# A minibinder against a TIGR04540 family protein

The surface covered by the binder lay on a TIGR04540 family protein from Eubacteriales. It was largely helical, with a short loop, a pair of adjacent aromatic residues and a mixture of acidic, basic and polar side chains. All structures and binding outcomes described here came from computation, and none from experiment.

Target sequence: MDKSELRLYYKNQEDLSYALREYIDYYFEGNIEDEKLEANIIKVIKGNEDKFYKNNEVAKKPKQILGKSRLDLIEKILNKKK

Starting binder sequence: QASIERAEYALHRFRDYVMALKKGEVSEENGNYLSPEDLEAFKAIFAEFGYTSVVKKVEEILAQ

The predicted pose of the binder on its target:
């Protein structure tokens, strides 16, 4: 799968979470510019809110797969989008 | 908690180094240089927290 791209839709929490994890790791490897990361994270979270969130908080499965460091990056990006 | 903050620092610092390498802008004056010893320490942190693909990237750089 092309690590430089995210799909707009994932069928379940696990697929979504691993795709985000791989994409973010590719970013930390120096392969993705800040602006591209931000745009794609916002787009994918918006398109998969029902899988990423539960009770207005990040769901357990994404928390577990992503870990604190990757989740902090995602939350920082989403909070910039006030 | 403290070790998570160390991992976050290492991840961002390592990315900055790689980006600088691609541009030919690595120097101590730019504050972006990482010695081989720094890279080994970061690799250990990345392995501890399960950033397996980032570990591989560090190893690729160290092998050059």

The 64-residue binder met this surface mainly through helix 1, with further contacts from helix 3 and the loop preceding it. Each trial mutated the best design so far, called the reference, and was compared with it.

## The middle of helix 1

Trial 1 made R15S. The binder's Arg15 had rested against target Tyr27 and Phe28, hydrogen-bonded to the backbone of target Tyr27 and Ile32, and formed a salt bridge with target Asp34. Predicted binding, given R15S, dropped sharply. The variant could not be placed on the target with confidence. Serine is short and uncharged, and probably could not reach the partners that arginine had tied together.

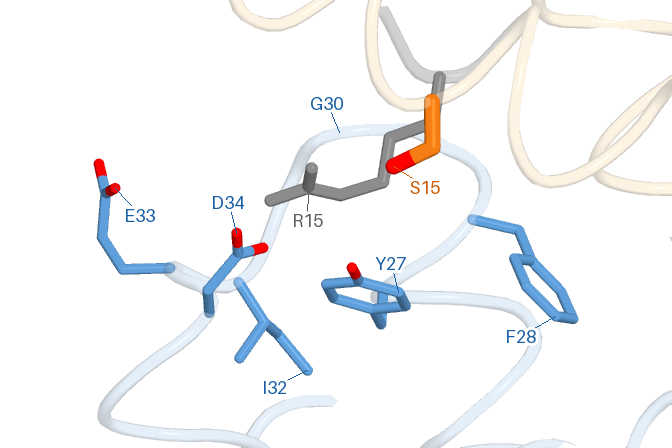
R15S is shown with the old side chain in gray, the new one in orange, and target Tyr27, Phe28, Ile32 and Asp34 among the residues in blue. The close-ups each come from a single predicted structure, whose polar contacts are dashed; the text follows the consensus of the predictions, so the two can differ.

Trial 2 replaced the same arginine, with its aromatic and polar contacts, by leucine. R15L gave a far worse predicted binder, again with no reliable docking arrangement. Leucine can lie against aromatic rings but its side chain offers neither charge nor hydrogen bonds, which suggested that hydrophobic contact alone was insufficient here.

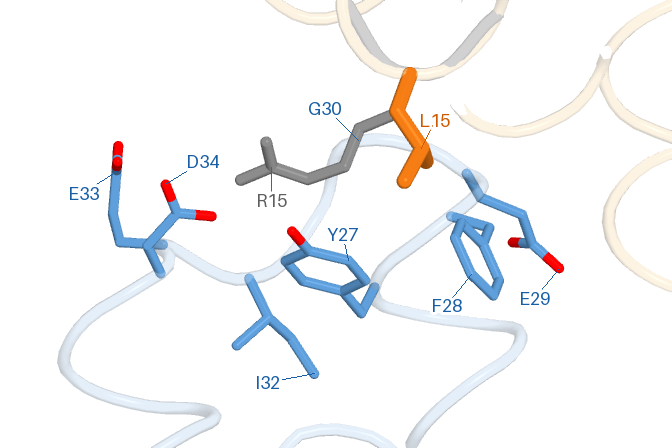
R15L is laid onto the reference's pose beside target Tyr27, Phe28, Ile32 and Asp34.

## The first turns of helix 1

Trial 3 made I4H, where the binder's Ile4 had leaned on target Lys68. With I4H in place, modelled binding was stronger than for the reference, and the mutation was carried forward. His4 kept the Lys68 contact, reached target Ser69, and hydrogen-bonded to target Ser69 and Asp72, while binder Glu8 lost its packing against those two. A side chain able to form hydrogen bonds seemed to suit this polar patch better than a hydrocarbon.

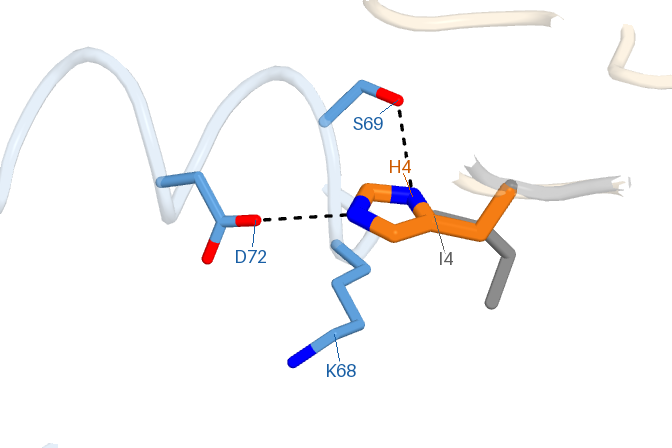
I4H is shown with target Lys68, Ser69 and Asp72.

Trial 4 combined H4E/E8N. Binder His4 had engaged target Lys68, Ser69 and Asp72, and binder Glu8 had held its negative charge close to that same aspartate. With H4E/E8N in place, the binder was predicted to outbind the reference, and both mutations were kept. Glu4 lay against Lys68 and hydrogen-bonded to Ser69, which Asn8 also touched. An acid near the lysine or relief of repulsion near the aspartate could have helped, but this trial could not separate the two.

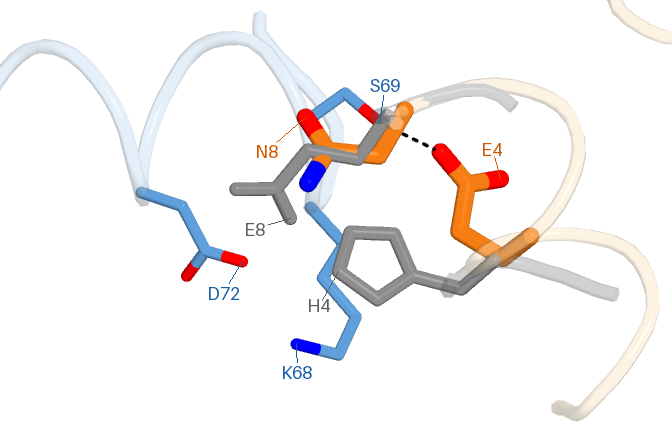
H4E/E8N is shown with target Lys68, Ser69 and Asp72.

## Along the length of helix 1

Trial 5 made L11E, where the binder's Leu11 had sat against target Phe28. Introducing L11E was expected to weaken binding greatly. No dependable model of the complex emerged. The likely cost was that of pressing a carboxylate, which prefers water, against an aromatic ring that leucine had covered.

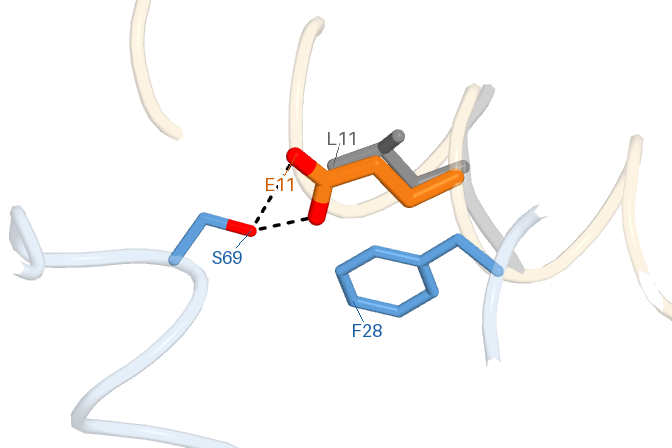
L11E is shown with target Phe28 and Ser69.

Trial 6 made L21R at a binder leucine that had no consistent contact with the target. Computed binding, given L21R, stayed about level, and the reference was unchanged. Arg21 found no lasting partner either, so the position probably lay outside the interface.

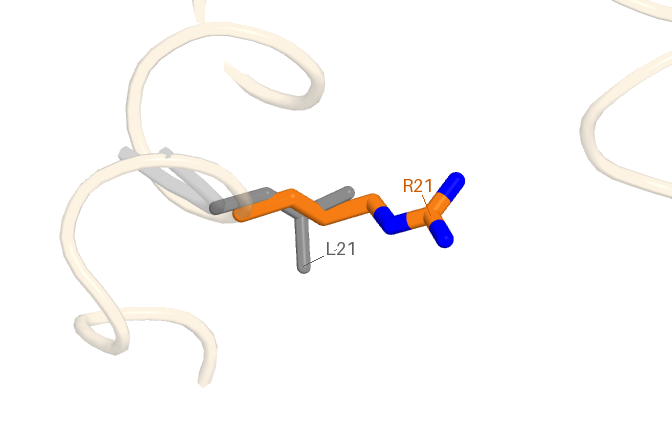
L21R is shown with no target residue near enough to be drawn.

Trial 7 made E4D, shortening the binder glutamate that touched target Lys68 and hydrogen-bonded to target Ser69. E4D brought essentially no change in predicted binding and was not adopted. Asp4 stayed against Lys68 but lacked the hydrogen bond, which suggested that this bond was dispensable, at least while an acid remained beside the lysine.

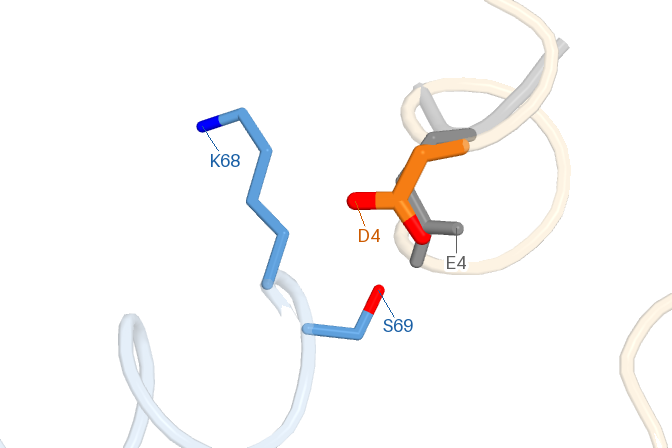
E4D is shown with target Lys68 and Ser69.

Trial 8 made F14Y, adding a hydroxyl to a binder ring that had only grazed target Phe28. With F14Y in place, modelled binding was weaker than for the reference. Tyr14 brushed target Phe28 and Glu29, and binder Val18 lost its contact with target Gly30. The hydroxyl may have disturbed the nearby fit without earning a hydrogen bond in return.

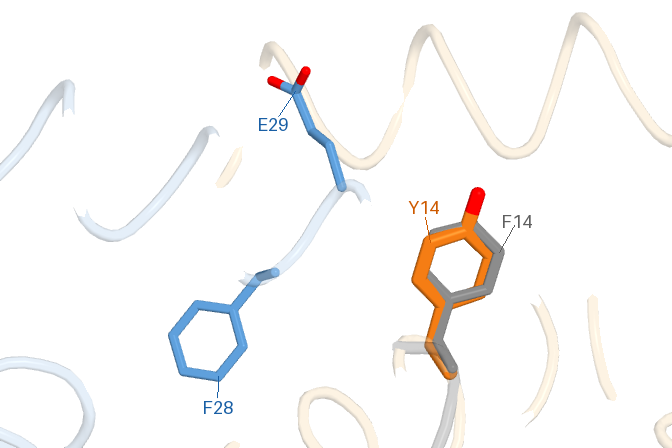
F14Y is shown with target Phe28 and Glu29.

Trial 9 combined H12P/R15E. Binder His12 had rested on target Phe28, while binder Arg15 had engaged target Tyr27, Phe28, Ile32 and Asp34. With H12P/R15E in place, the binder was predicted to underperform the reference by a wide margin. Its position on the target was left uncertain. Proline could have distorted helix 1 and glutamate could have repelled Asp34, but their shares were not resolved by this pair.

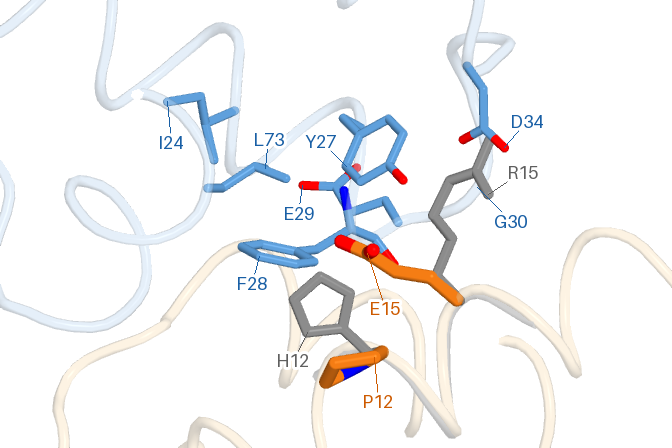
H12P/R15E is laid onto the reference's pose near target Tyr27, Phe28, Asp34 and Leu73.

Trial 10 made A7V, where the binder's Ala7 had made only glancing contact with target Ser69. Introducing A7V was expected to improve binding, and this variant became the reference. Val7 still only skimmed Ser69, but binder Tyr51 gained a contact with target Asp25. The local contacts did not explain the gain, though the added bulk may have subtly changed how the binder sat.

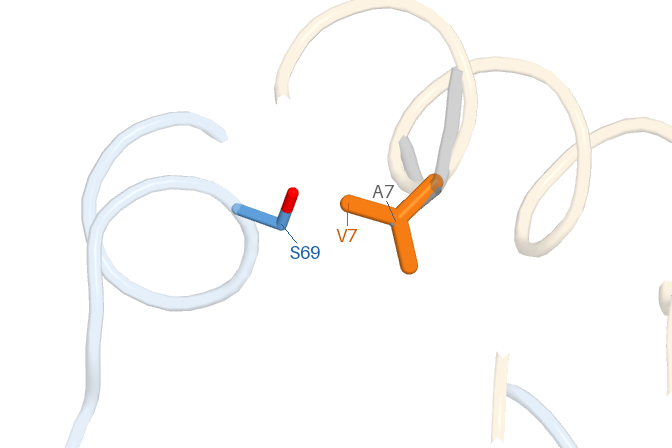
A7V is shown with target Ser69.

## The face formed by the loop and helices 1 and 3

Trial 11 made Y51K in the binder's loop, where Tyr51 had lain against target Asp25 and Arg70. Predicted binding, given Y51K, fell steeply. Lys51 hydrogen-bonded to target Ser69 but brought a positive charge close to Arg70, and binder Glu4 lost its bond to the Ser69 side chain. Repulsion probably compounded the loss of the ring's packing.

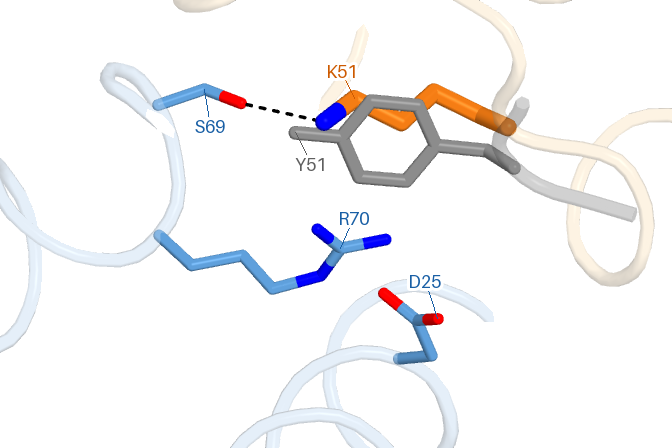
Y51K is shown with target Asp25, Ser69 and Arg70.

Trial 12 made N8E, restoring the starting residue where binder Asn8 had touched target Ser69. N8E gave about the same computed binding, and the reference kept Asn8. Glu8 contacted target Ser69 and Asp72 and formed a salt bridge with target Lys68, an attraction that may have offset its repulsion from Asp72. This hinted that H4E had contributed more than E8N in trial 4, although Val7 had since changed the background.

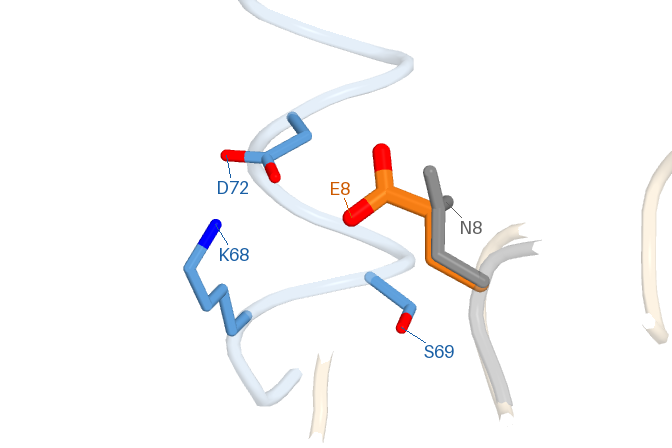
N8E is shown with target Lys68, Ser69 and Asp72.

Trial 13 made V7S at the binder valine that lightly touched target Ser69. With V7S in place, predicted binding was weaker than for the reference. Ser7 hydrogen-bonded to Ser69 and binder Asn8 to target Asp72, but binder Tyr51 lost its contact with target Asp25. That contact had arrived with valine and left with it, so bulk at position 7 seemed to be worth more than the added hydrogen bonds.

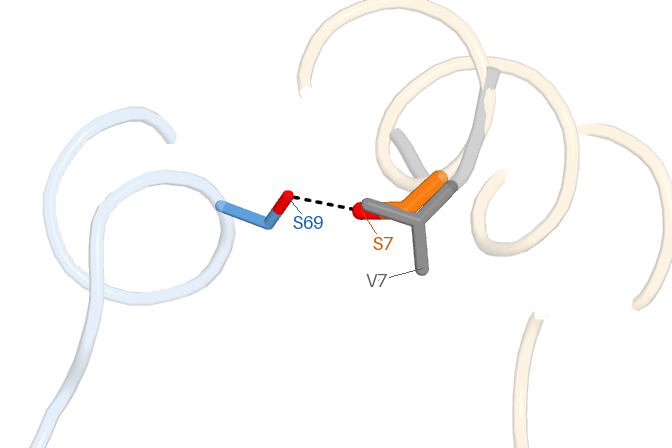
V7S is shown with target Ser69.

Trial 14 made R15E alone, reversing the charge of the binder residue that paired with target Asp34 and bonded to the backbone of target Tyr27 and Ile32. With R15E in place, the binder was predicted to fall far short of the reference. No trustworthy complex was obtained, even without the proline of trial 9. Like serine and leucine, glutamate presumably could not replace arginine's polar network, and it would also have faced an acid.

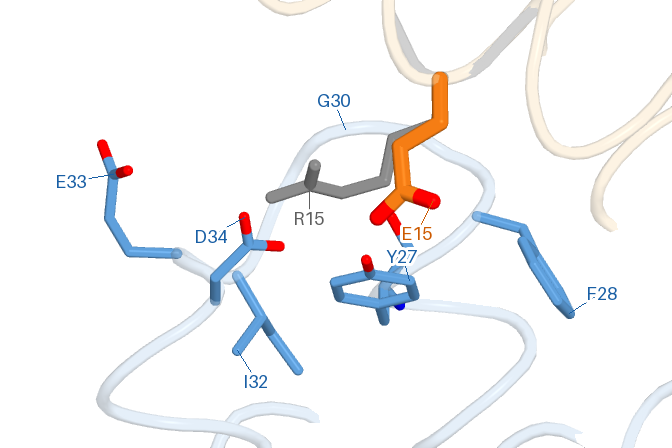
R15E is laid onto the reference's pose beside target Tyr27, Phe28, Ile32 and Asp34.

Trial 15 made H12E, where the ring of binder His12 had met target Phe28. Introducing H12E was expected to weaken binding severely. Glu12 made no persistent contact with the target. Binder Tyr51 traded target Asp25 for Phe28, binder Asn8 gained a hydrogen bond to target Ser69, and binder Glu4 lost its bond to that serine's backbone. As at position 11, an acid appeared to be a poor cover for the phenylalanine.

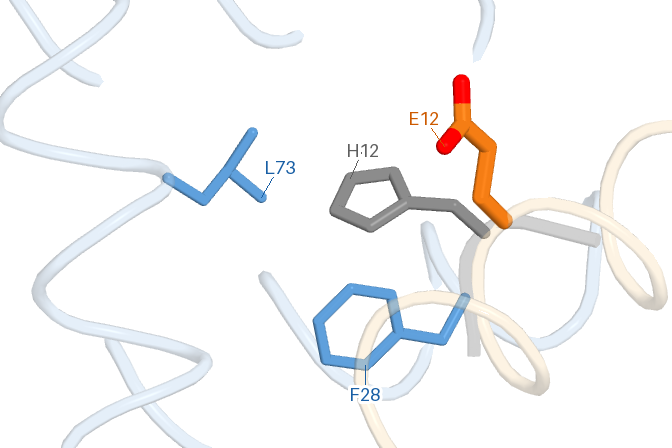
H12E is shown with target Phe28 and Leu73.

Trial 16 made Y51E, again replacing the binder ring that rested on target Asp25 and Arg70. Modelled binding, given Y51E, dropped. Glu51 formed a salt bridge with Arg70 but sat near the like charge of Asp25. Binder Met19 and Val54 gained contacts with target Glu33 and Phe28, respectively, while binder Glu4 lost its hydrogen bonds to target Ser69 and binder Arg15 its bond to the backbone of target Tyr27. With both an acid and a base nearby, either charge at position 51 probably met a repulsion that tyrosine avoided.

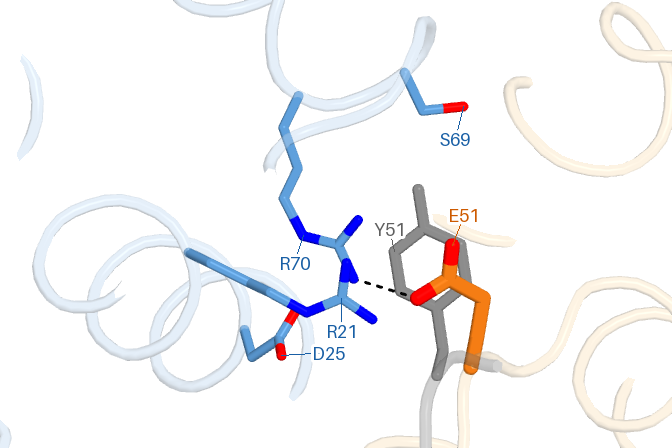
Y51E is shown with target Arg21, Asp25, Ser69 and Arg70.

Trial 17 made S53Y in helix 3, where binder Ser53 had hydrogen-bonded to target Glu29. S53Y gave a much worse predicted binder. Tyr53 made only marginal contact with target Lys3, Asp25 and Glu29, and binder Glu4 lost its hydrogen bonds to target Ser69. The large ring gave up a short polar contact and may also have shifted the binder as a whole.

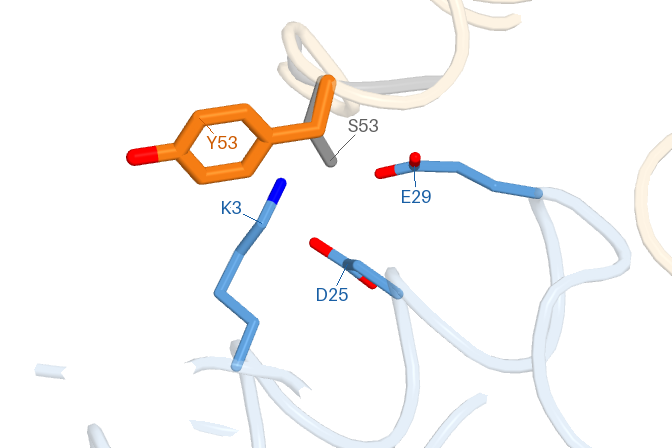
S53Y is shown with target Lys3, Asp25 and Glu29.

Trial 18 made N8H, where binder Asn8 had nestled against target Ser69. With N8H in place, computed binding was weaker than for the reference. His8 merely brushed target Ser69, Asp72 and Lys76. Its rigid ring perhaps fitted against Ser69 less readily than asparagine or glutamate, though these contacts offered only a partial explanation.

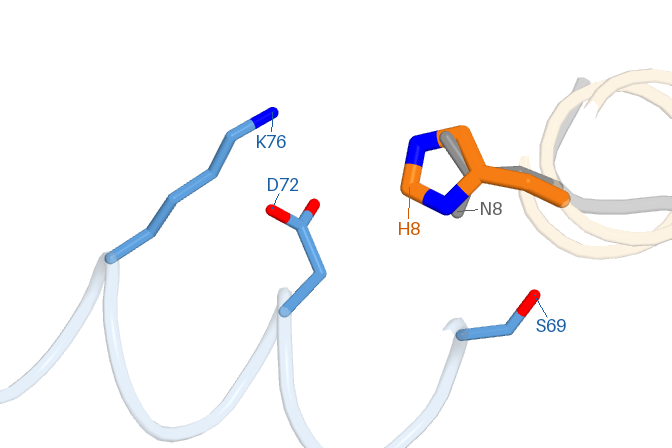
N8H is shown with target Ser69, Asp72 and Lys76.

## The whole interface

The best design overall was the reference established in trial 10. It differed from the start by I4E/A7V/E8N, had a confidently modelled interface, and was predicted to bind far better than the starting binder.

Final binder sequence: QASEERVNYALHRFRDYVMALKKGEVSEENGNYLSPEDLEAFKAIFAEFGYTSVVKKVEEILAQ

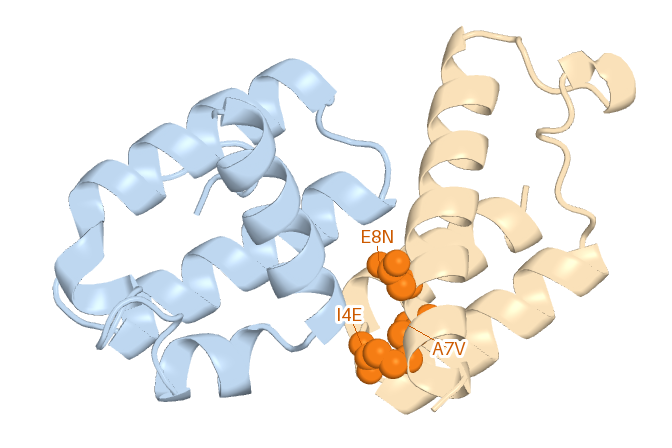
The final complex is shown with the target in pale blue, the binder in pale orange, and the side chains of I4E/A7V/E8N as orange spheres.

The predictions favored a binder anchored around target Phe28 and the loop beyond it. That meant arginine at binder position 15, reaching the target backbone and Asp34, with leucine at 11 and histidine at 12 covering the phenylalanine. They also favored a neutral aromatic residue, tyrosine, at 51 against target Asp25 and Arg70, and a small hydrogen-bonding residue, serine, at 53 beside target Glu29. Binder Val18, Met19, Lys22, Gly50 and Lys57 made contacts too, but their preferences went untested.

Near target Lys68 and Ser69, the predictions allowed more choice: glutamate or aspartate at binder position 4 and asparagine or glutamate at 8, with valine preferred over alanine or serine at 7. Position 21 accepted leucine or arginine. They weighed most heavily against replacing binder Arg15, putting acids at 11 or 12, or placing lysine at 51 or tyrosine at 53, and also disfavored glutamate at 51, tyrosine at 14 and histidine at 8. Across this surface, they favored keeping the existing packing over trading it for a new hydrogen bond or salt bridge.